Reshaping a minibinder for a DUF2188 protein

The target was a DUF2188 domain-containing protein from Endozoicomonas montiporae. Its binding site combined hydrophobic and aromatic residues on β-strands with loops rich in acidic side chains.

Target sequence: MSKLLGKYDYWIVDQDDELVWQGECRDQAREVIDRIIDREDGYYYLCERDVGIIMEGGDLDKEPEPISSN

Starting binder, 83 residues: SLEELVKESRELIEKIAKKHPGDRNYAERALRKAILAGMVEEFKKLLEEIIKKEMSRTESKRLILRFGVQAQVAYYNKEAANQ

Folding the sequences together gives this model.
Amino acid sequence: MSKLLGKYDYWIVDQDDELVWQGECRDQAREVIDRIIDREDGYYYLCERDVGIIMEGGDLDKEPEPISSN
Amino acid sequence: SLEELVKESRELIEKIAKKHPGDRNYAERALRKAILAGMVEEFKKLLEEIIKKEMSRTESKRLILRFGVQAQVAYYNKEAANQ
């Protein structure tokens, strides 16, 4: 997550701050996050440069990683 | 001061983690992002509301994580403005 490419206006991160996708096209970004939410466990955020979170969704109770600490 | 806000926020994180130790990790990550973005007072108020209202674990996690992502975007916007 600490290396976000500066040329992309859209990126998707998961609940663990892992960069899942980045790109230039808003319509593609929307399609990708919808697909991820449908197919993957966890919660996801689509971010737009200079705007903020523009879409989010998923299931916080299903971790995208297999290990959790107690 | 900023130092006091950070200390108070960590104390609140420890109260949340006492109930659910697994919540410490993402709460500390959200605090770090708040520090970078200059949003620590807002983060502290969120934590106070979570504790005062005895919010469910799922709702607490949702609010803390969303705050962290919002702070991260604010930080990136701040960095870009100095180009």

Binder helix 4 lay across the strands, setting V69 against target V13, Y45 and I53, while R29 and K33 of helix 2 paired with the loop bearing target D16 and D17. Each mutant was made from, and compared with, the best design so far, called the parent. All structures and effects on binding were computed rather than measured.

1. Incorporating A17V+D23L+R57N was predicted to boost affinity. None of these positions touched the target steadily, before or after, although binder K61 gained a hydrogen bond to the backbone of target L60. The benefit was presumably indirect and could not be assigned to any one change. This mutant became the parent.

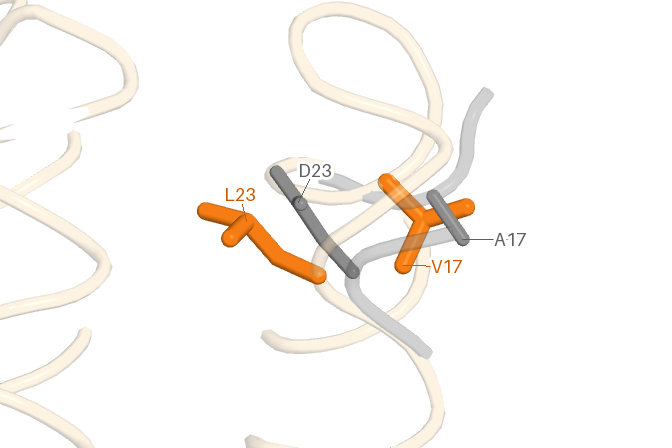
A17V and D23L, with old side chains gray and new ones orange; target residues, blue in other close-ups, are too distant to appear. These views use one predicted model apiece and draw its polar contacts as dashes; the text goes by what most predictions agree on, which may be fewer bonds.

2. G22D+N77S favored binding in the model. Binder position 22 stayed out of contact. Serine at 77 kept asparagine's hydrogen bond to the backbone of target D50 and also nestled against that residue, while binder R66 left target Y45. A shorter donor may have fitted this loop better, though neither change was tested alone. Both were carried forward.

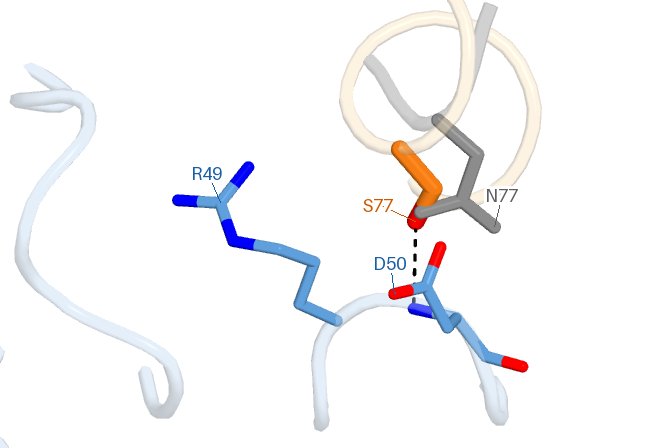
N77S beside target R49 and D50.

3. With R29K+Q72W+S77R, binding was expected to be far poorer. W72 extended its contacts from target M1 to L5 and V13, and R77 added a salt bridge to target D50. However, K29 only grazed target D17, giving up arginine's salt bridge there, its backbone hydrogen bond with Q15 and its contact with D16. Binder V73 also lost target W11. These losses may have outweighed the new contacts.

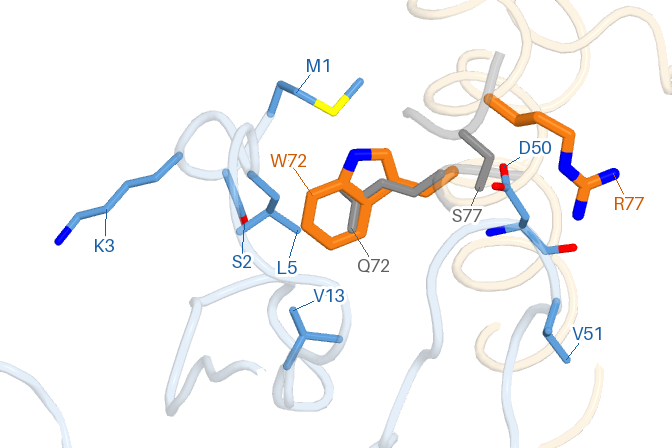
Q72W and S77R with target M1, L5, V13 and D50.

4. With R62M+R66E+V69A, the modelled association deteriorated sharply, and the binder could not be placed reliably. In the parent, R62 touched target L60, R66 formed a salt bridge with target E56, and V69 covered the hydrophobic strands. Charge reversal near E56 and reduced packing were both plausible causes.

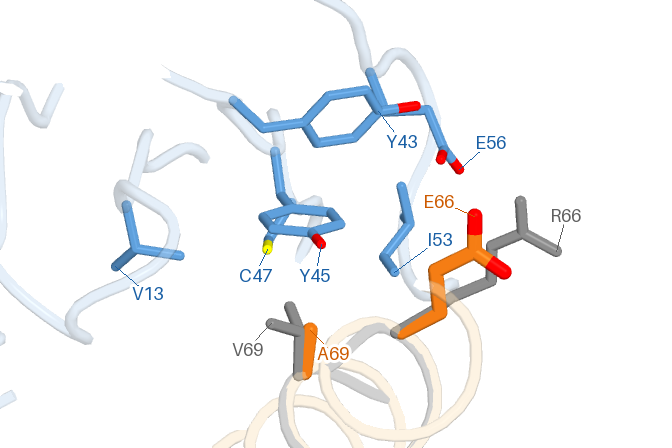
V69A and R66E, overlaid on the parent's pose, with target V13, Y45, I53 and E56.

5. Incorporating Y76G reduced predicted affinity. The tyrosine had rested against target L4, L5 and W11, whereas glycine made no lasting contact. A new hydrogen bond from binder Q70 to the backbone of target I53 apparently could not make up for the missing ring. Glycine also tends to destabilize helices.

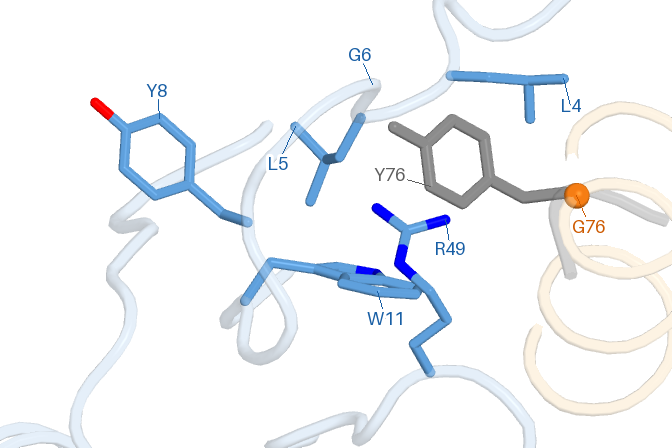
Y76G near target L4, L5 and W11.

6. S77K disfavored binding in the calculations. Lysine still touched target D50 but lacked serine's hydrogen bond to its backbone, which may have contributed. Elsewhere, binder Y26 and R29 gained polar contacts with target E63 and D16, respectively, and binder Q70 lost target I53. Placing a positive charge beside an aspartate did not guarantee a salt bridge.

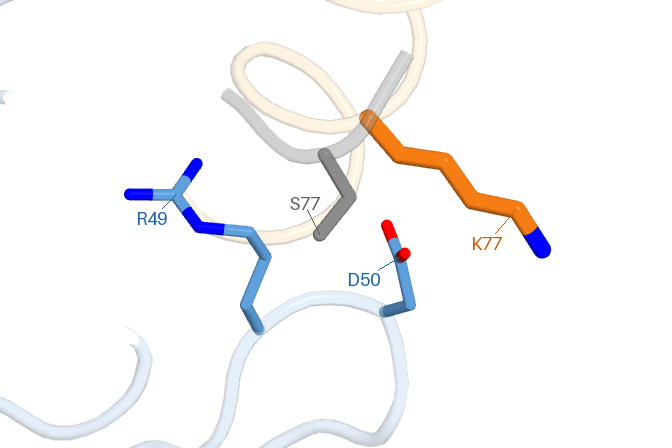
S77K next to target R49 and D50.

7. When L23D+N57R+S77N was made, predicted binding was poorer. These changes restored starting residues. N77 kept the hydrogen bond to target D50 but no longer packed against it, and positions 23 and 57 remained out of contact. Binder R66 and V73 lost target I53 and W11, respectively. The result supported L23, N57 and S77 as a group.

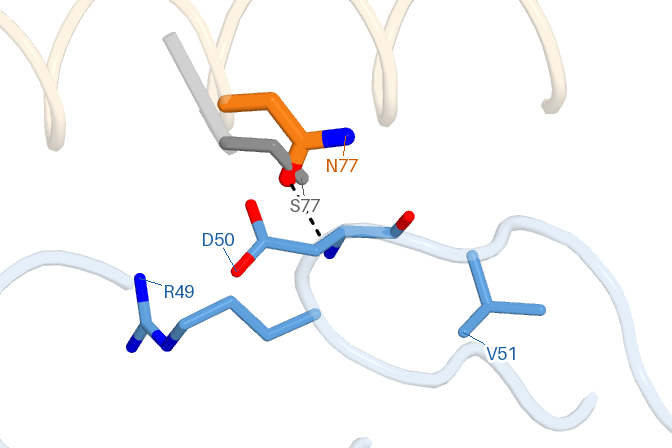
S77N with target R49, D50 and V51.

8. With Q72I, the computed association weakened. Glutamine had leaned on target M1, while isoleucine found no steady partner. A hydrophobic, β-branched residue with nothing to bury against may have suited this helical position poorly, although the contacts alone did not establish the cause.

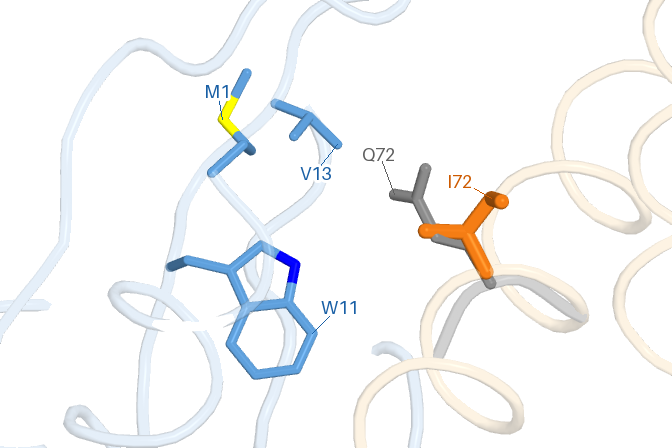
Q72I near target M1, W11 and V13.

9. Incorporating V69M+V73H+S77Y was predicted to reduce affinity greatly, and no dependable complex emerged. In the parent, V69 and V73 lay directly on the strands, the latter against target W11, C47 and G52, and S77 held the D50 loop. Enlarging all three side chains probably crowded a close fit.

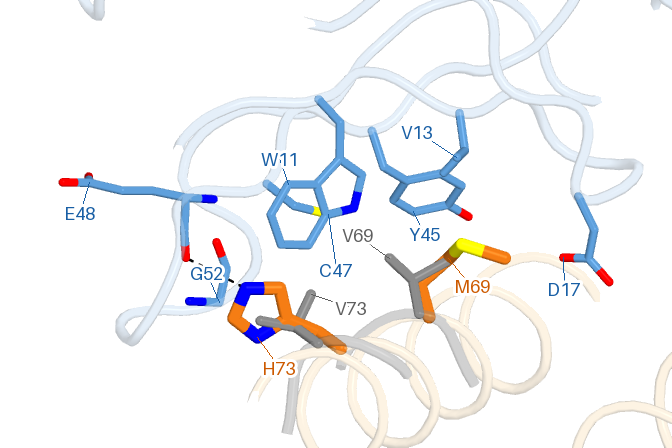
V73H and V69M with target W11, V13, Y45, C47 and G52.

10. Y26F+K61M disfavored modelled binding. Removing the tyrosine hydroxyl ended a glancing contact with target E63. M61 still lay against target L60 but could not donate lysine's hydrogen bond to its backbone. Both changes removed a polar tip, and either loss could have mattered.

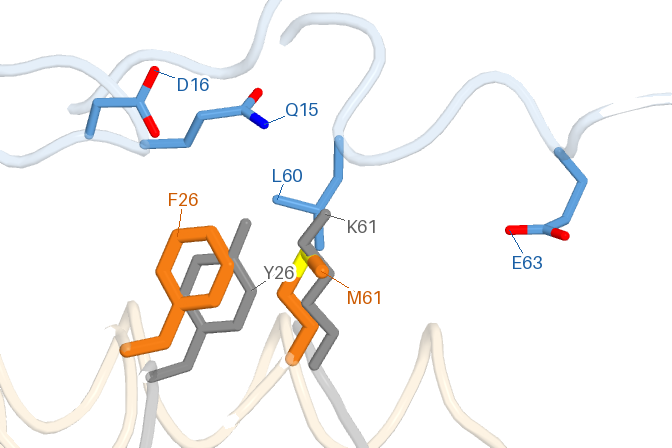
K61M and Y26F with target Q15, D16, L60 and E63.

11. When K33R was made, binding was expected to be poorer. Both lysine and arginine formed a salt bridge with target D17, so the contacts did not explain the difference. Conserving the charge was not enough to conserve predicted affinity.

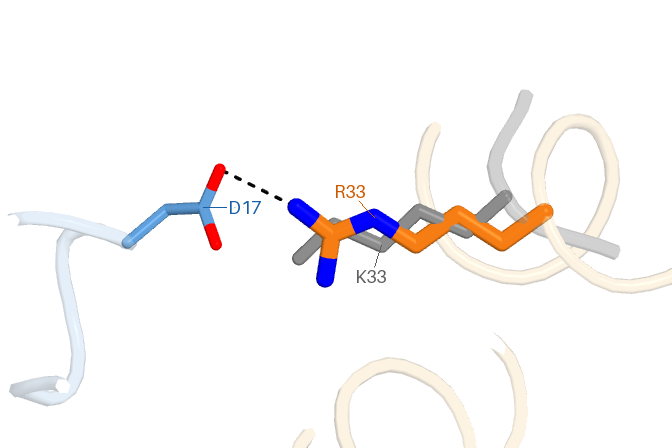
K33R beside target D17.

12. With V73T, the modelled association seemed to hold. Threonine has nearly the size and branched shape of valine, and it kept the contacts with target W11, C47 and G52. This suggested that the position tolerated a hydroxyl if its shape was preserved. With no clear gain, the parent kept valine.

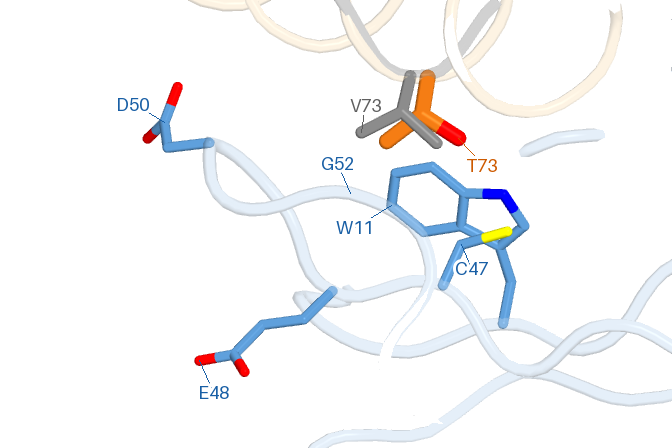
V73T with target W11, C47 and G52.

13. Incorporating R62Y+V69A lowered computed affinity. Y62 retained the contact with target L60, reached Y43, and both touched and hydrogen-bonded to E56. Binder R29 also gained a salt bridge to target D16. A69 kept target Y45 and I53 but fell short of V13. Thinner central packing may have cost more than the added contacts returned, though the changes were not separated.

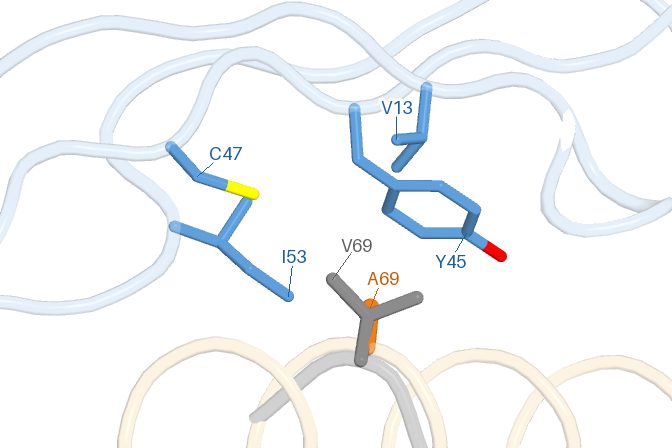
V69A facing target V13, Y45 and I53.

14. Q72D was predicted to favor binding. Aspartate gave up the contact with target M1 and sat near the like-charged target D17, so its own contacts did not explain the gain. In this model, binder Y76 lay against target M1, S2 and L5 and formed hydrogen bonds with M1 and R49, raising the possibility of an indirect benefit. This mutant became the parent.

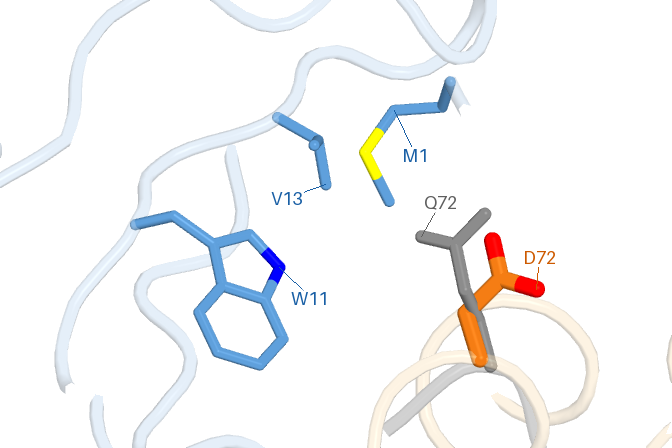
Q72D near target M1, W11 and V13.

15. When K33N+V73Y was made, predicted binding was much poorer, with no trustworthy bound arrangement. Neutral asparagine could not replace lysine's salt bridge to target D17, and tyrosine was probably too large for valine's place against target W11, C47 and G52.

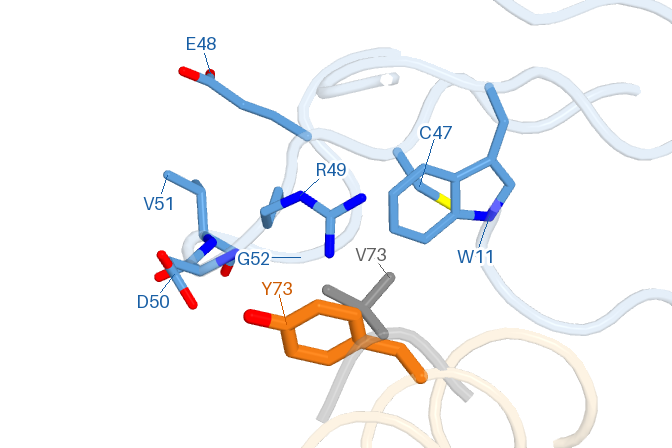
V73Y among target W11, C47 and G52.

16. With K33M+D72E+S77M, the computed association deteriorated severely, leaving the new contacts uncertain. The methionines could supply neither the charge that had paired with target D17 nor the hydroxyl facing target D50. These were plausible causes, but the longer acid at binder position 72 could also have contributed.

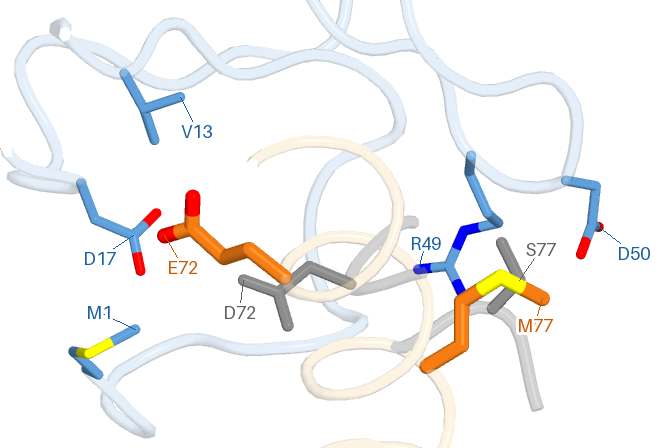
D72E and S77M with target M1, D17, R49 and D50.

17. Incorporating L65F+V73N+Y76H cut predicted affinity steeply, and the binder's placement was unresolved. In the parent, L65 touched target L60, V73 sat on the strands, and Y76 linked the target's N-terminus with R49. Extra bulk at the first position and greater polarity at the others may have disrupted this packing.

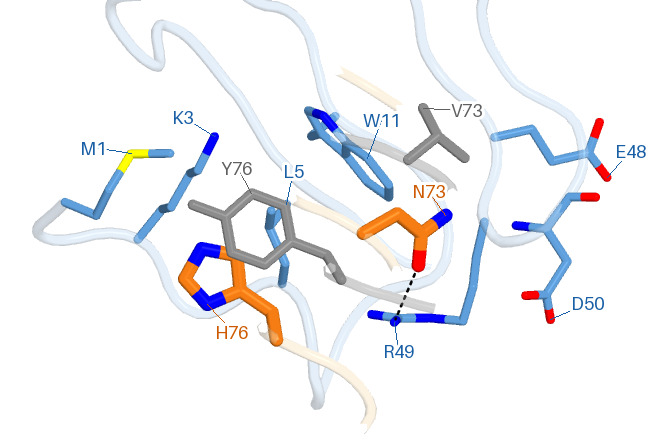
V73N and Y76H with target M1, L5, W11 and R49.

18. K61P+V73L+A80N strongly disfavored binding in the model, which gave no reliable geometry. Proline removed the lysine that had bonded to target L60 and may have distorted helix 4. Leucine and asparagine added bulk where valine had met target W11, C47 and G52, and alanine had met R49. Their separate effects remained unknown.

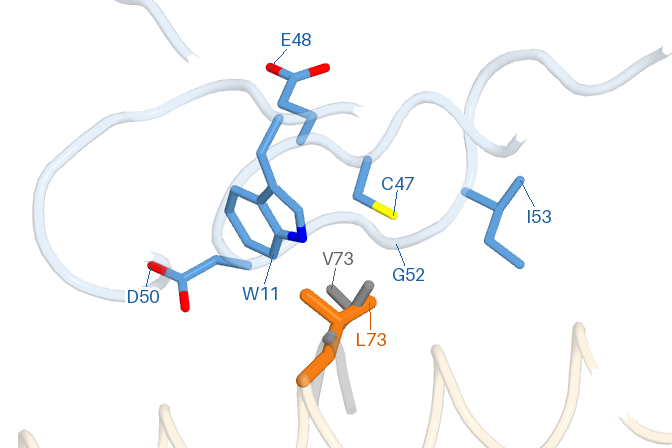
V73L near target W11, C47, G52 and I53.

The best design was mutant 14, which carried A17V+G22D+D23L+R57N+Q72D+N77S and was predicted to bind far better than the starting binder.

Final sequence: SLEELVKESRELIEKIVKKHPDLRNYAERALRKAILAGMVEEFKKLLEEIIKKEMSNTESKRLILRFGVQADVAYYSKEAANQ

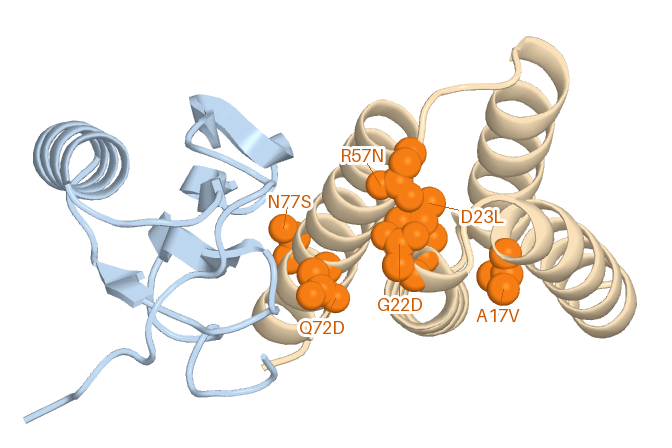
The final complex, with the target pale blue, the binder pale orange and side chains that differ from the start as orange spheres.

For this target, the predictions favored a helix with compact, β-branched side chains against the strands: valine at binder position 69 for target V13, Y45 and I53, and valine or threonine at 73 for target W11, C47 and G52. Binder L65, R66 and Q70 extended this packing onto target L60 and I53. Further along, the models preferred tyrosine at 76 for the target's N-terminus and a small donor, serine, at 77 for the backbone of target D50.

Around that core, they favored specific basic residues: binder R29 and K33 for target D17, with R29 also bonding to the backbone of Q15, and binder K61 for the backbone of target L60. Aspartate at 72 and a group of changes outside the interface also improved predicted binding, for reasons their own contacts did not reveal.

The predictions argued against removing the ring at 76, placing lysine at 77 or isoleucine at 72, and treating lysine and arginine as interchangeable. Enlarging 73, resizing 69 and removing the positive charge at 33, 61 or 66 also appeared unfavorable, though these were tried only alongside other changes.